# Substitutions in a nanobody designed against a DUF1871 family protein

The target, a DUF1871 family protein from Gammaproteobacteria: MEAKERKLFKEIASILWNDWDPIGVNDGENEWNDEYDSYVPHIFRLVLEGKDASRIALYLSSTIEQSIGLSAYPQHDLKVANKIVEAKVRIFG

The starting binder, a 119-residue nanobody: EVQLVESGGGLVQPGGSLRLSCAASGFTFSTRVMSWVRQAPGKGLEWVATIWKDGNYKDYVDSVKGRFTISRDNAKKSLYLQMNSLRAEDTAVYYCARIESLRRGKFYRGQGTLVTVSS

This is the structural model for those sequences.
């Protein structure tokens, strides 16, 4: 895994914990900051394949509904997906 | 030191109303998605409703849609459930819930408040 790919992978994990947090467990003190790490590999593949924020947001919304068991908040998921795409652009140039 | 204390349960006739309250302490309430769950006699826990951090997004199990309203007051660190048009099948112990980790199966809930709907 190249240095840019490692950086993006870590930054996706950070975005999911700090900005996405669909179950509301990040209160600034919760040590279980790996709660969403299992979703990072698939998002990473979507980003490297050049998928846009809408496609990434669909995965986030689907994950909330199918894996977590809550109703999706699509406006929030799109905002998070945009941050992920922006991180890829920033890191890869 | 997370504490969730439910109140407002009681005995009501079918068609009646109750308002449940949950007082939260020991955590930053305004940053957490909160839920109501219930347990009918002899049954497992059933999810009832969820409310987003700022109160702008709410979701309900189909059997209570149009009858129950979840709300929150972040300044008072309180969660509410307004229950209207109550039915016998709504009889349960109702719990205020905060998910700690889905990955680890960790949840906080209080002792619950009993709602009995009976003629």

The site lay mostly on target loops and combined acidic residues (Asp27, Asp34, Glu35) with nonpolar ones (Ile23, Val25, Trp32, Ile68, Leu70). Of the nanobody's three binding loops, CDR1 faced the target from Ile23 to Asp27, CDR2 met its Pro22 and the stretch around Ser71, and CDR3 lay mainly along its Asn30 to Glu35 segment.

All structures and outcomes were computed, not measured, with each effect derived by comparing predicted interfaces. Numbering is sequential along each chain and follows no antibody scheme. Each variant was made from the best binder so far, the incumbent, and compared with it.

## 1. p.Gly55Arg

In the model, p.Gly55Arg appeared to improve binding, and the variant became the incumbent. Neither residue at this CDR2 position held a steady target contact. Elsewhere, binder Arg32 lost its packing against target Gly24, as did binder Thr50 against target Leu70. The contacts did not explain the gain.

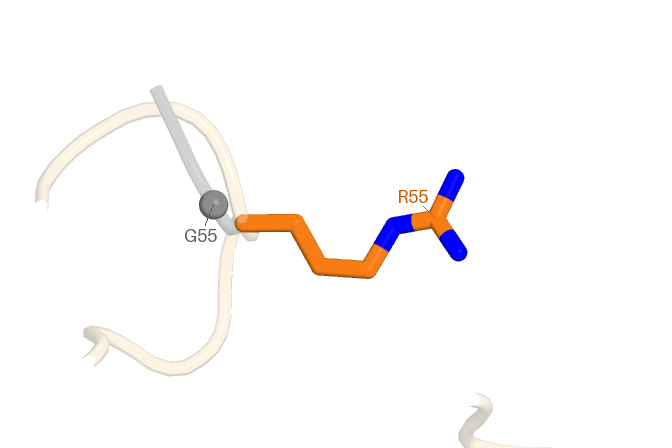
Close-up of p.Gly55Arg, with the old side chain in gray and the new in orange; target residues, otherwise blue, are too distant to be drawn. Here and below, any dashes link polar atoms that lie close in one sampled model; the discussion ignores those that don't recur across predictions.

## 2. p.Ile99Leu

With p.Ile99Leu, binding was predicted to be comparable, and the incumbent stayed. In CDR3, isoleucine had only grazed target Ile23 and Val25, whereas leucine rested against them. Moving the side chain's branch point apparently closed a small nonpolar gap without a clear benefit.

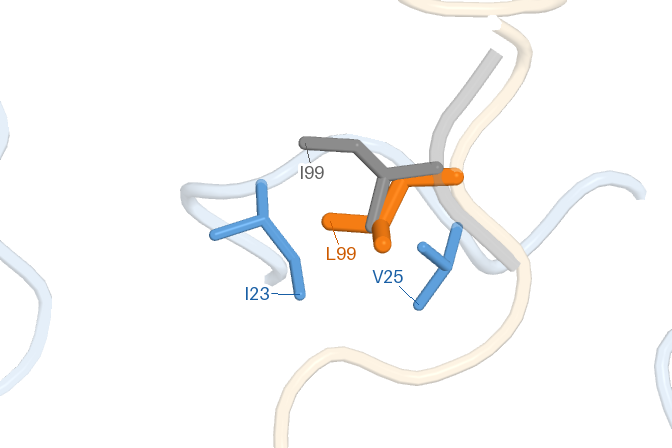
The p.Ile99Leu substitution beside target Ile23 and Val25.

## 3. p.Ser101Phe and p.Arg104Trp

Together, p.Ser101Phe and p.Arg104Trp gave a far poorer predicted binder and were discarded. In CDR3, Ser101 had hydrogen-bonded to target Glu35, Arg104 had formed a salt bridge with target Asp34, and both had lain against target Trp32. The variant could not be placed reliably on the target. Bulky aromatics probably suited this acidic patch badly, although neither substitution was tested alone.

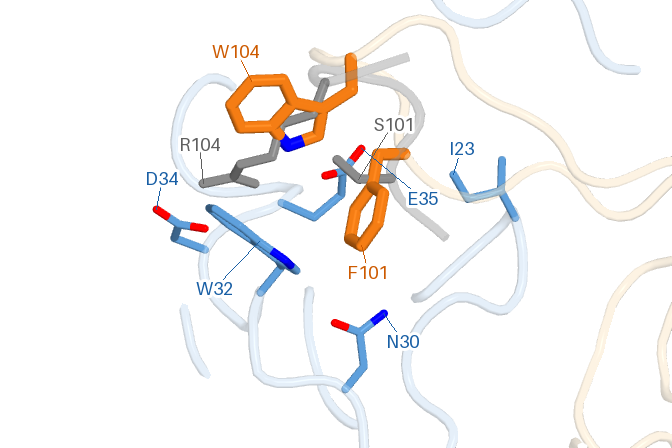
Close-up of p.Ser101Phe and p.Arg104Trp with target Trp32, Asp34 and Glu35.

## 4. p.Ile99Arg

The prediction for p.Ile99Arg was much worse binding, so Ile99 was retained. Its light contact with target Ile23 and Val25 gave way to a complex with no dependable arrangement. Since leucine had been tolerated, the likely problem was a long, charged side chain in nonpolar surroundings.

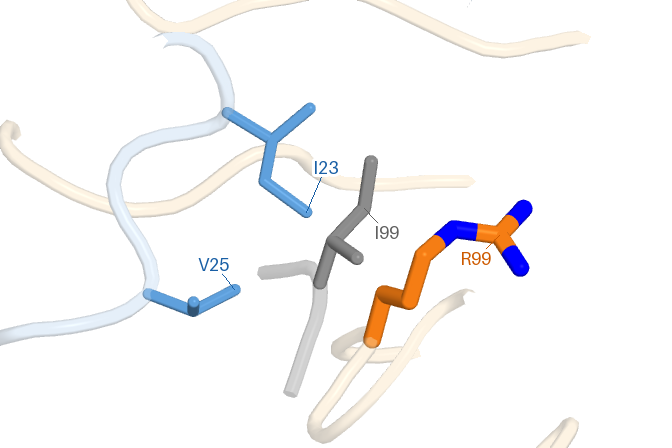
The p.Ile99Arg substitution beside target Ile23 and Val25.

## 5. p.Val33Leu and p.Lys106Arg

In the model, p.Val33Leu with p.Lys106Arg left the nanobody far worse at binding, and neither was kept. Val33 in CDR1 had sat against target Ile23 and Gly24, and Lys106 in CDR3 against target Trp32. The variant's position on the target was uncertain. Leucine may have crowded the target loop, but its effect could not be separated from that of arginine.

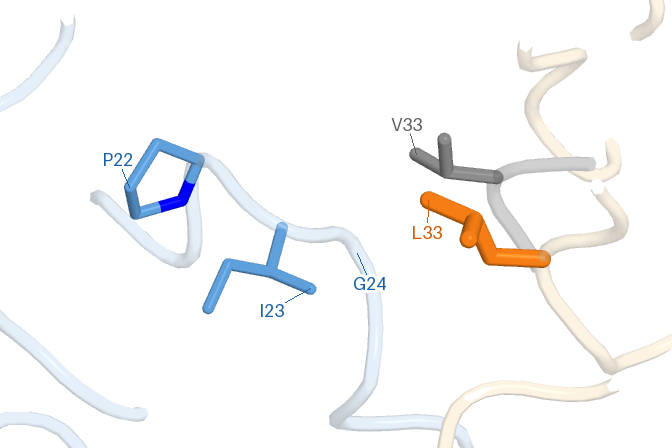
Close-up of p.Val33Leu with target Pro22, Ile23 and Gly24.

## 6. p.Trp52Arg

When p.Trp52Arg was made, binding was predicted to be better, and it was carried forward. Tryptophan in CDR2 had leaned on target Pro22 and hydrogen-bonded to its backbone. Arginine kept that bond, also bonded to the backbone of target Ser71, and lay against target Leu70, which binder Asp59 now contacted too. Its flexibility and multiple hydrogen-bond donors plausibly helped it bridge these separate target segments.

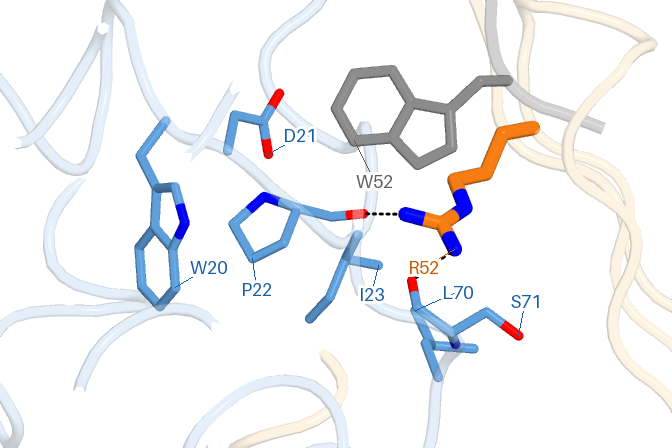
The p.Trp52Arg substitution among target residues including Pro22, Leu70 and Ser71.

## 7. p.Asp59Leu

Introducing p.Asp59Leu gave a poorer predicted binder, and the incumbent stood. Aspartate in CDR2 had touched target Leu70 and hydrogen-bonded to the backbone and side chain of target Ser71. Leucine met only target Gly69, and binder Val33 lost its packing on target Gly24. The decline probably reflected hydrogen bonds that a hydrocarbon side chain could not supply.

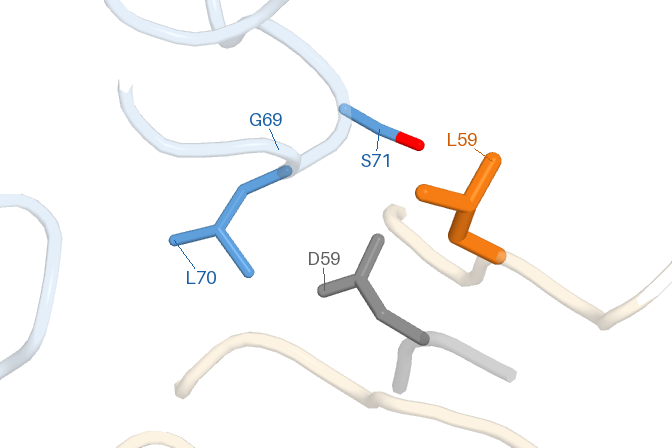
Close-up of p.Asp59Leu with target Gly69, Leu70 and Ser71.

## 8. p.Arg104Leu and p.Lys106His

For p.Arg104Leu with p.Lys106His, the computed result was far worse binding, and both were dropped. Binder Arg104 had engaged target Trp32 and Asp34, while binder Lys106 had no consistent contact in this incumbent. No reliable complex emerged. As in variant 3, removing the salt bridge to Asp34 was a plausible cause, but a second substitution again prevented firm attribution.

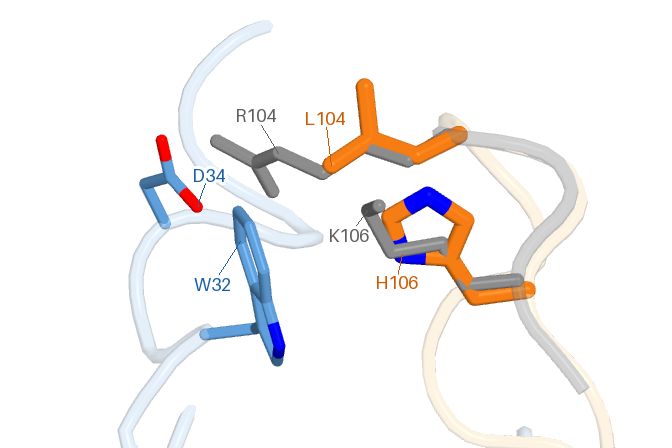
The p.Arg104Leu and p.Lys106His substitutions beside target Trp32 and Asp34.

## 9. p.Tyr57Arg

In the model, p.Tyr57Arg left binding no better or worse, so the incumbent remained. Tyrosine in CDR2 had rested on target Tyr73, whereas arginine only brushed that residue and target Pro22. Binder Arg103 gained packing against target Glu35, which may have offset the lost aromatic contact.

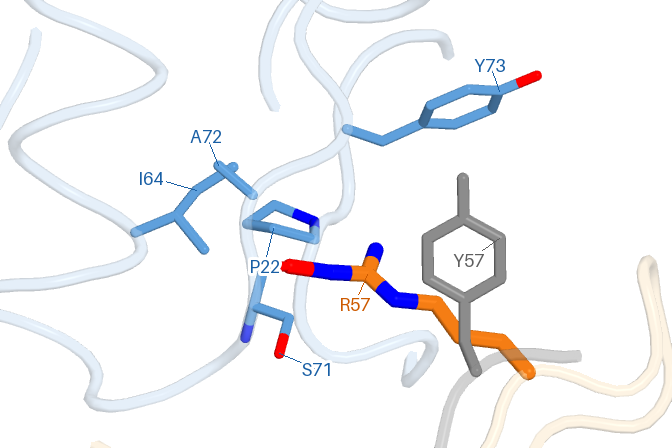
Close-up of p.Tyr57Arg with target Pro22, Ser71, Ala72 and Tyr73.

## 10. p.Val33Thr and p.Tyr57His

With p.Val33Thr and p.Tyr57His, binding was expected to be better, and both entered the incumbent. Valine had simply packed against target Ile23 and Gly24. Threonine stayed against Gly24, bonded to it backbone to backbone, and hydrogen-bonded to the Ile23 backbone. Histidine preserved the ring contact with target Tyr73. Binder Arg103 gained packing on target Glu35, while binder Arg52 lost it on target Leu70.

Threonine offers a hydroxyl at nearly valine's size, which could suit exposed backbone, but neither substitution was isolated.

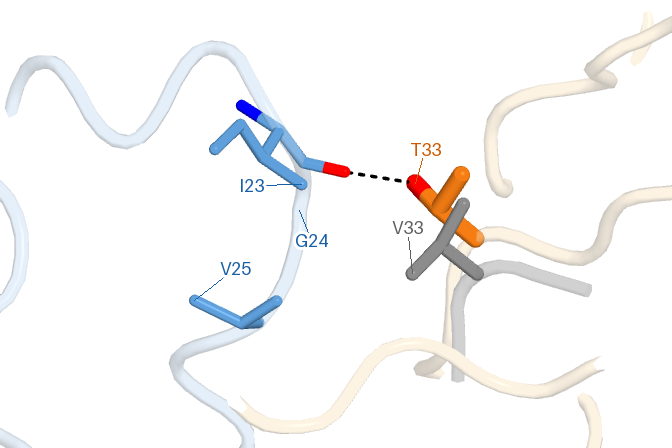
The p.Val33Thr substitution beside target Ile23, Gly24 and Val25.

## 11. p.His57Arg

Introducing p.His57Arg gave a better predicted binder, which became the incumbent. Histidine had packed against target Tyr73 and arginine scarcely reached it, so the contacts offered no explanation. Arginine had merely matched tyrosine in variant 9, but both the residue replaced and binder position 33 were now different.

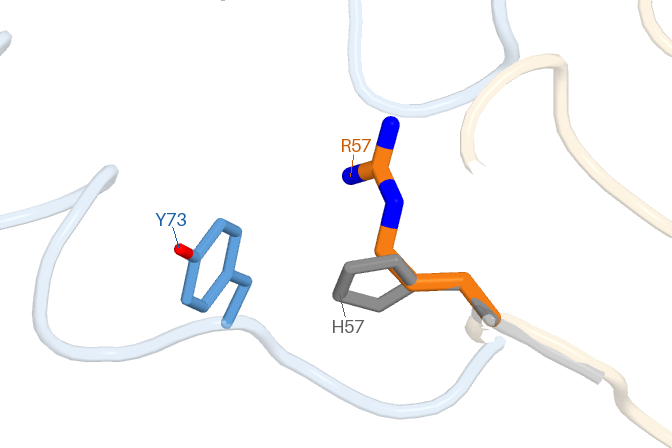
Close-up of p.His57Arg with target Tyr73.

## 12. p.Arg32Gly and p.Lys58Phe

The prediction for p.Arg32Gly with p.Lys58Phe was far worse binding, and the pair was rejected. Arg32 in CDR1 had lain against target Val25 and formed a salt bridge with target Asp27; glycine only skimmed target Gly24. In CDR2, phenylalanine lost lysine's faint contact with target Ser71. Target Asp27 gained packing from binder Thr31 and a salt bridge from binder Arg98, evidently without compensating. Losing Arg32 seemed the likelier cause, although the substitutions were not separated.

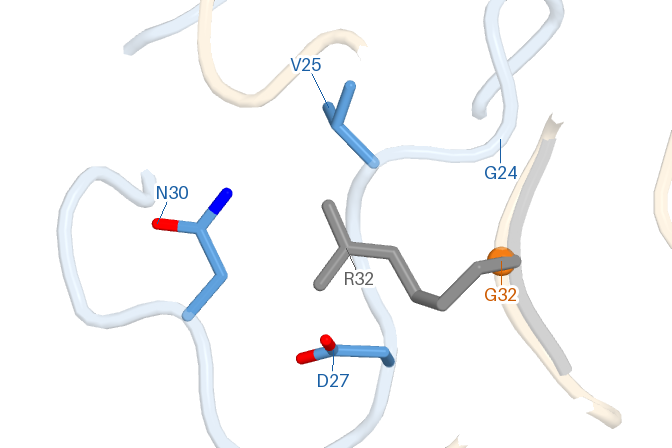
The p.Arg32Gly substitution beside target Gly24, Val25, Asp27 and Asn30.

## 13. p.Lys53Phe

In the model, p.Lys53Phe appeared to weaken binding, and it was not kept. Lysine in CDR2 had no persistent target contact in the incumbent. Phenylalanine settled against target Gly24, but neighboring binder Arg52 lost its hydrogen bond to the backbone of target Ser71. The ring may have disturbed an interaction worth more than the one it added.

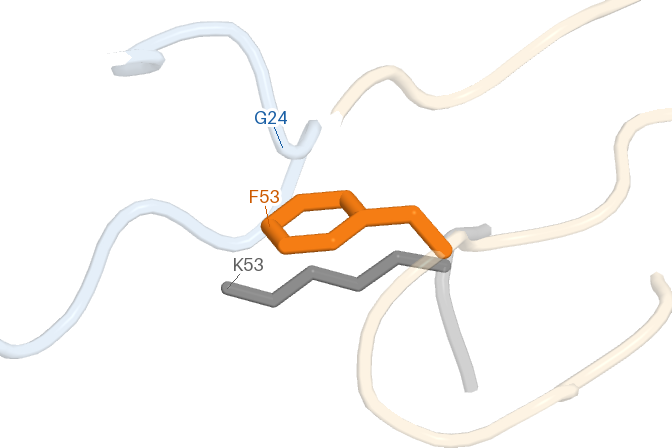
Close-up of p.Lys53Phe with target Gly24.

## 14. p.Arg32Lys

When p.Arg32Lys was made, binding was predicted to be poorer, so arginine stayed. Lysine preserved the salt bridge and packing with target Asp27 but lost the contact with target Val25. Positive charge alone therefore seemed insufficient, and arginine's longer reach and flat guanidinium group probably covered this loop better.

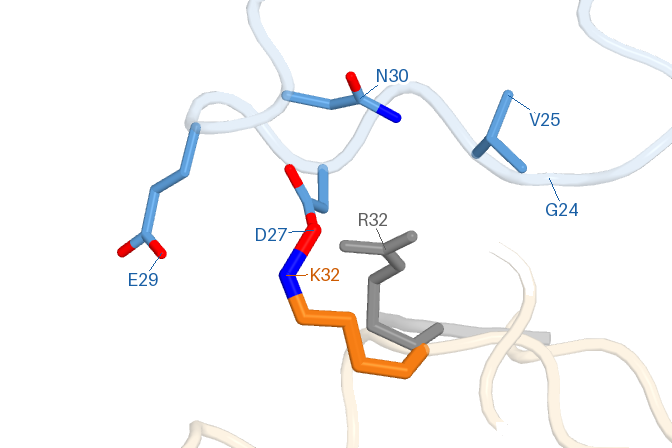
The p.Arg32Lys substitution among target residues including Val25 and Asp27.

## 15. p.Arg52His and p.Lys58Asn

Combining p.Arg52His and p.Lys58Asn gave a poorer modelled binder, and the incumbent was retained. Histidine only grazed target Pro22, Ile23 and Leu70, without arginine's hydrogen bonds to target Pro22 and Ser71. Asparagine lost lysine's slight contact with Ser71, and binder Thr33 no longer bonded to the Ile23 backbone. Histidine was probably too short to span the site, though a contribution from asparagine could not be excluded.

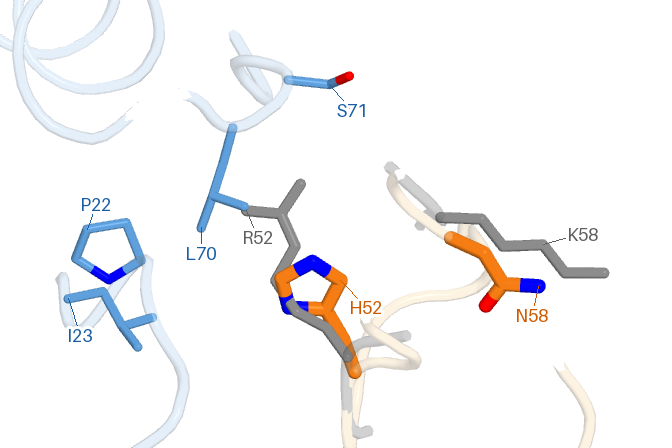
Close-up of p.Arg52His and p.Lys58Asn with target Pro22, Ile23, Leu70 and Ser71.

## 16. p.Thr31Ile and p.Lys106Phe

For p.Thr31Ile with p.Lys106Phe, the computed result was better binding, and both were adopted. In CDR1, threonine had lightly touched target Gly24 and Asp27, whereas isoleucine packed against Asp27. In CDR3, phenylalanine lay against target Trp32, as lysine had. Fuller packing by isoleucine, a favorable pairing of aromatic rings, or both could have accounted for the gain.

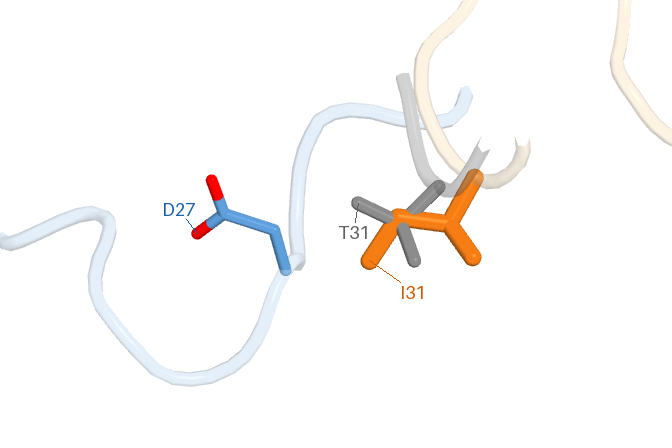
The p.Thr31Ile substitution beside target Asp27.

## 17. p.Leu102Pro

In the model, p.Leu102Pro left the nanobody far worse at binding, and it was discarded. Leucine in CDR3 had contacted target Ile23 and Ile68 while its backbone hydrogen-bonded to target Glu35. Proline kept only the Ile23 contact, although binder Ile99 gained packing on target Val25. Proline's short reach and lack of a backbone amide hydrogen probably explained the losses.

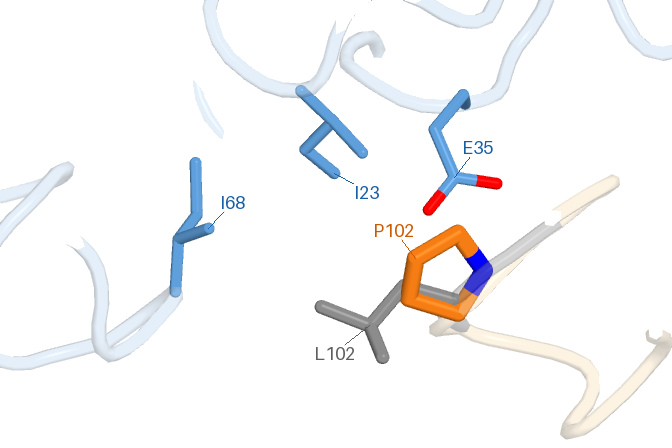
Close-up of p.Leu102Pro with target Ile23, Glu35 and Ile68.

## The final design and the target's preferences

The best design overall was variant 16: EVQLVESGGGLVQPGGSLRLSCAASGFTFSIRTMSWVRQAPGKGLEWVATIRKDRNRKDYVDSVKGRFTISRDNAKKSLYLQMNSLRAEDTAVYYCARIESLRRGFFYRGQGTLVTVSS

It carried p.Thr31Ile, p.Val33Thr, p.Trp52Arg, p.Gly55Arg, p.Tyr57Arg and p.Lys106Phe. Its interface was modelled with confidence, and it was predicted to bind far better than the starting nanobody. In this complex, binder Arg57 lay against target Tyr73 and hydrogen-bonded to the backbone of target Ser71 and Ala72.

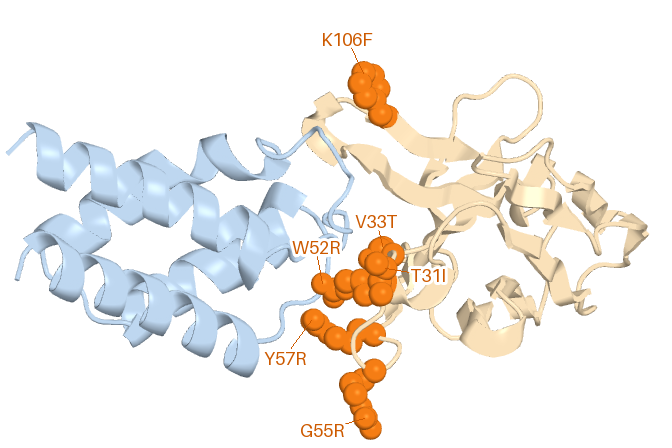
The final complex, with the target in pale blue, the binder in pale orange and side chains that differ from the start as orange spheres.

In CDR1 and CDR2, the predictions favored side chains able to hydrogen-bond to the target's loops: arginine at binder position 52 spanning Pro22 and Ser71, aspartate at 59 engaging Ser71 and, less certainly, threonine at 33 beside Ile23. They preferred arginine to lysine at binder position 32, opposite target Val25 and Asp27. Arginine also outperformed glycine at 55 and histidine at 57, for unclear reasons.

In CDR3, the favored design met target Asp34 and Glu35 with binder Ser101, Arg103 and Arg104, and placed aliphatic residues at 99 and 102 near target Ile23. Binder Phe106 and Ile31 were supported only as a pair.

The predictions disfavored arginine at binder position 99, proline at 102, leucine at 59 and phenylalanine at 53. Paired substitutions also cautioned against replacing binder Ser101 or Arg104, shortening Arg52, or enlarging residue 33.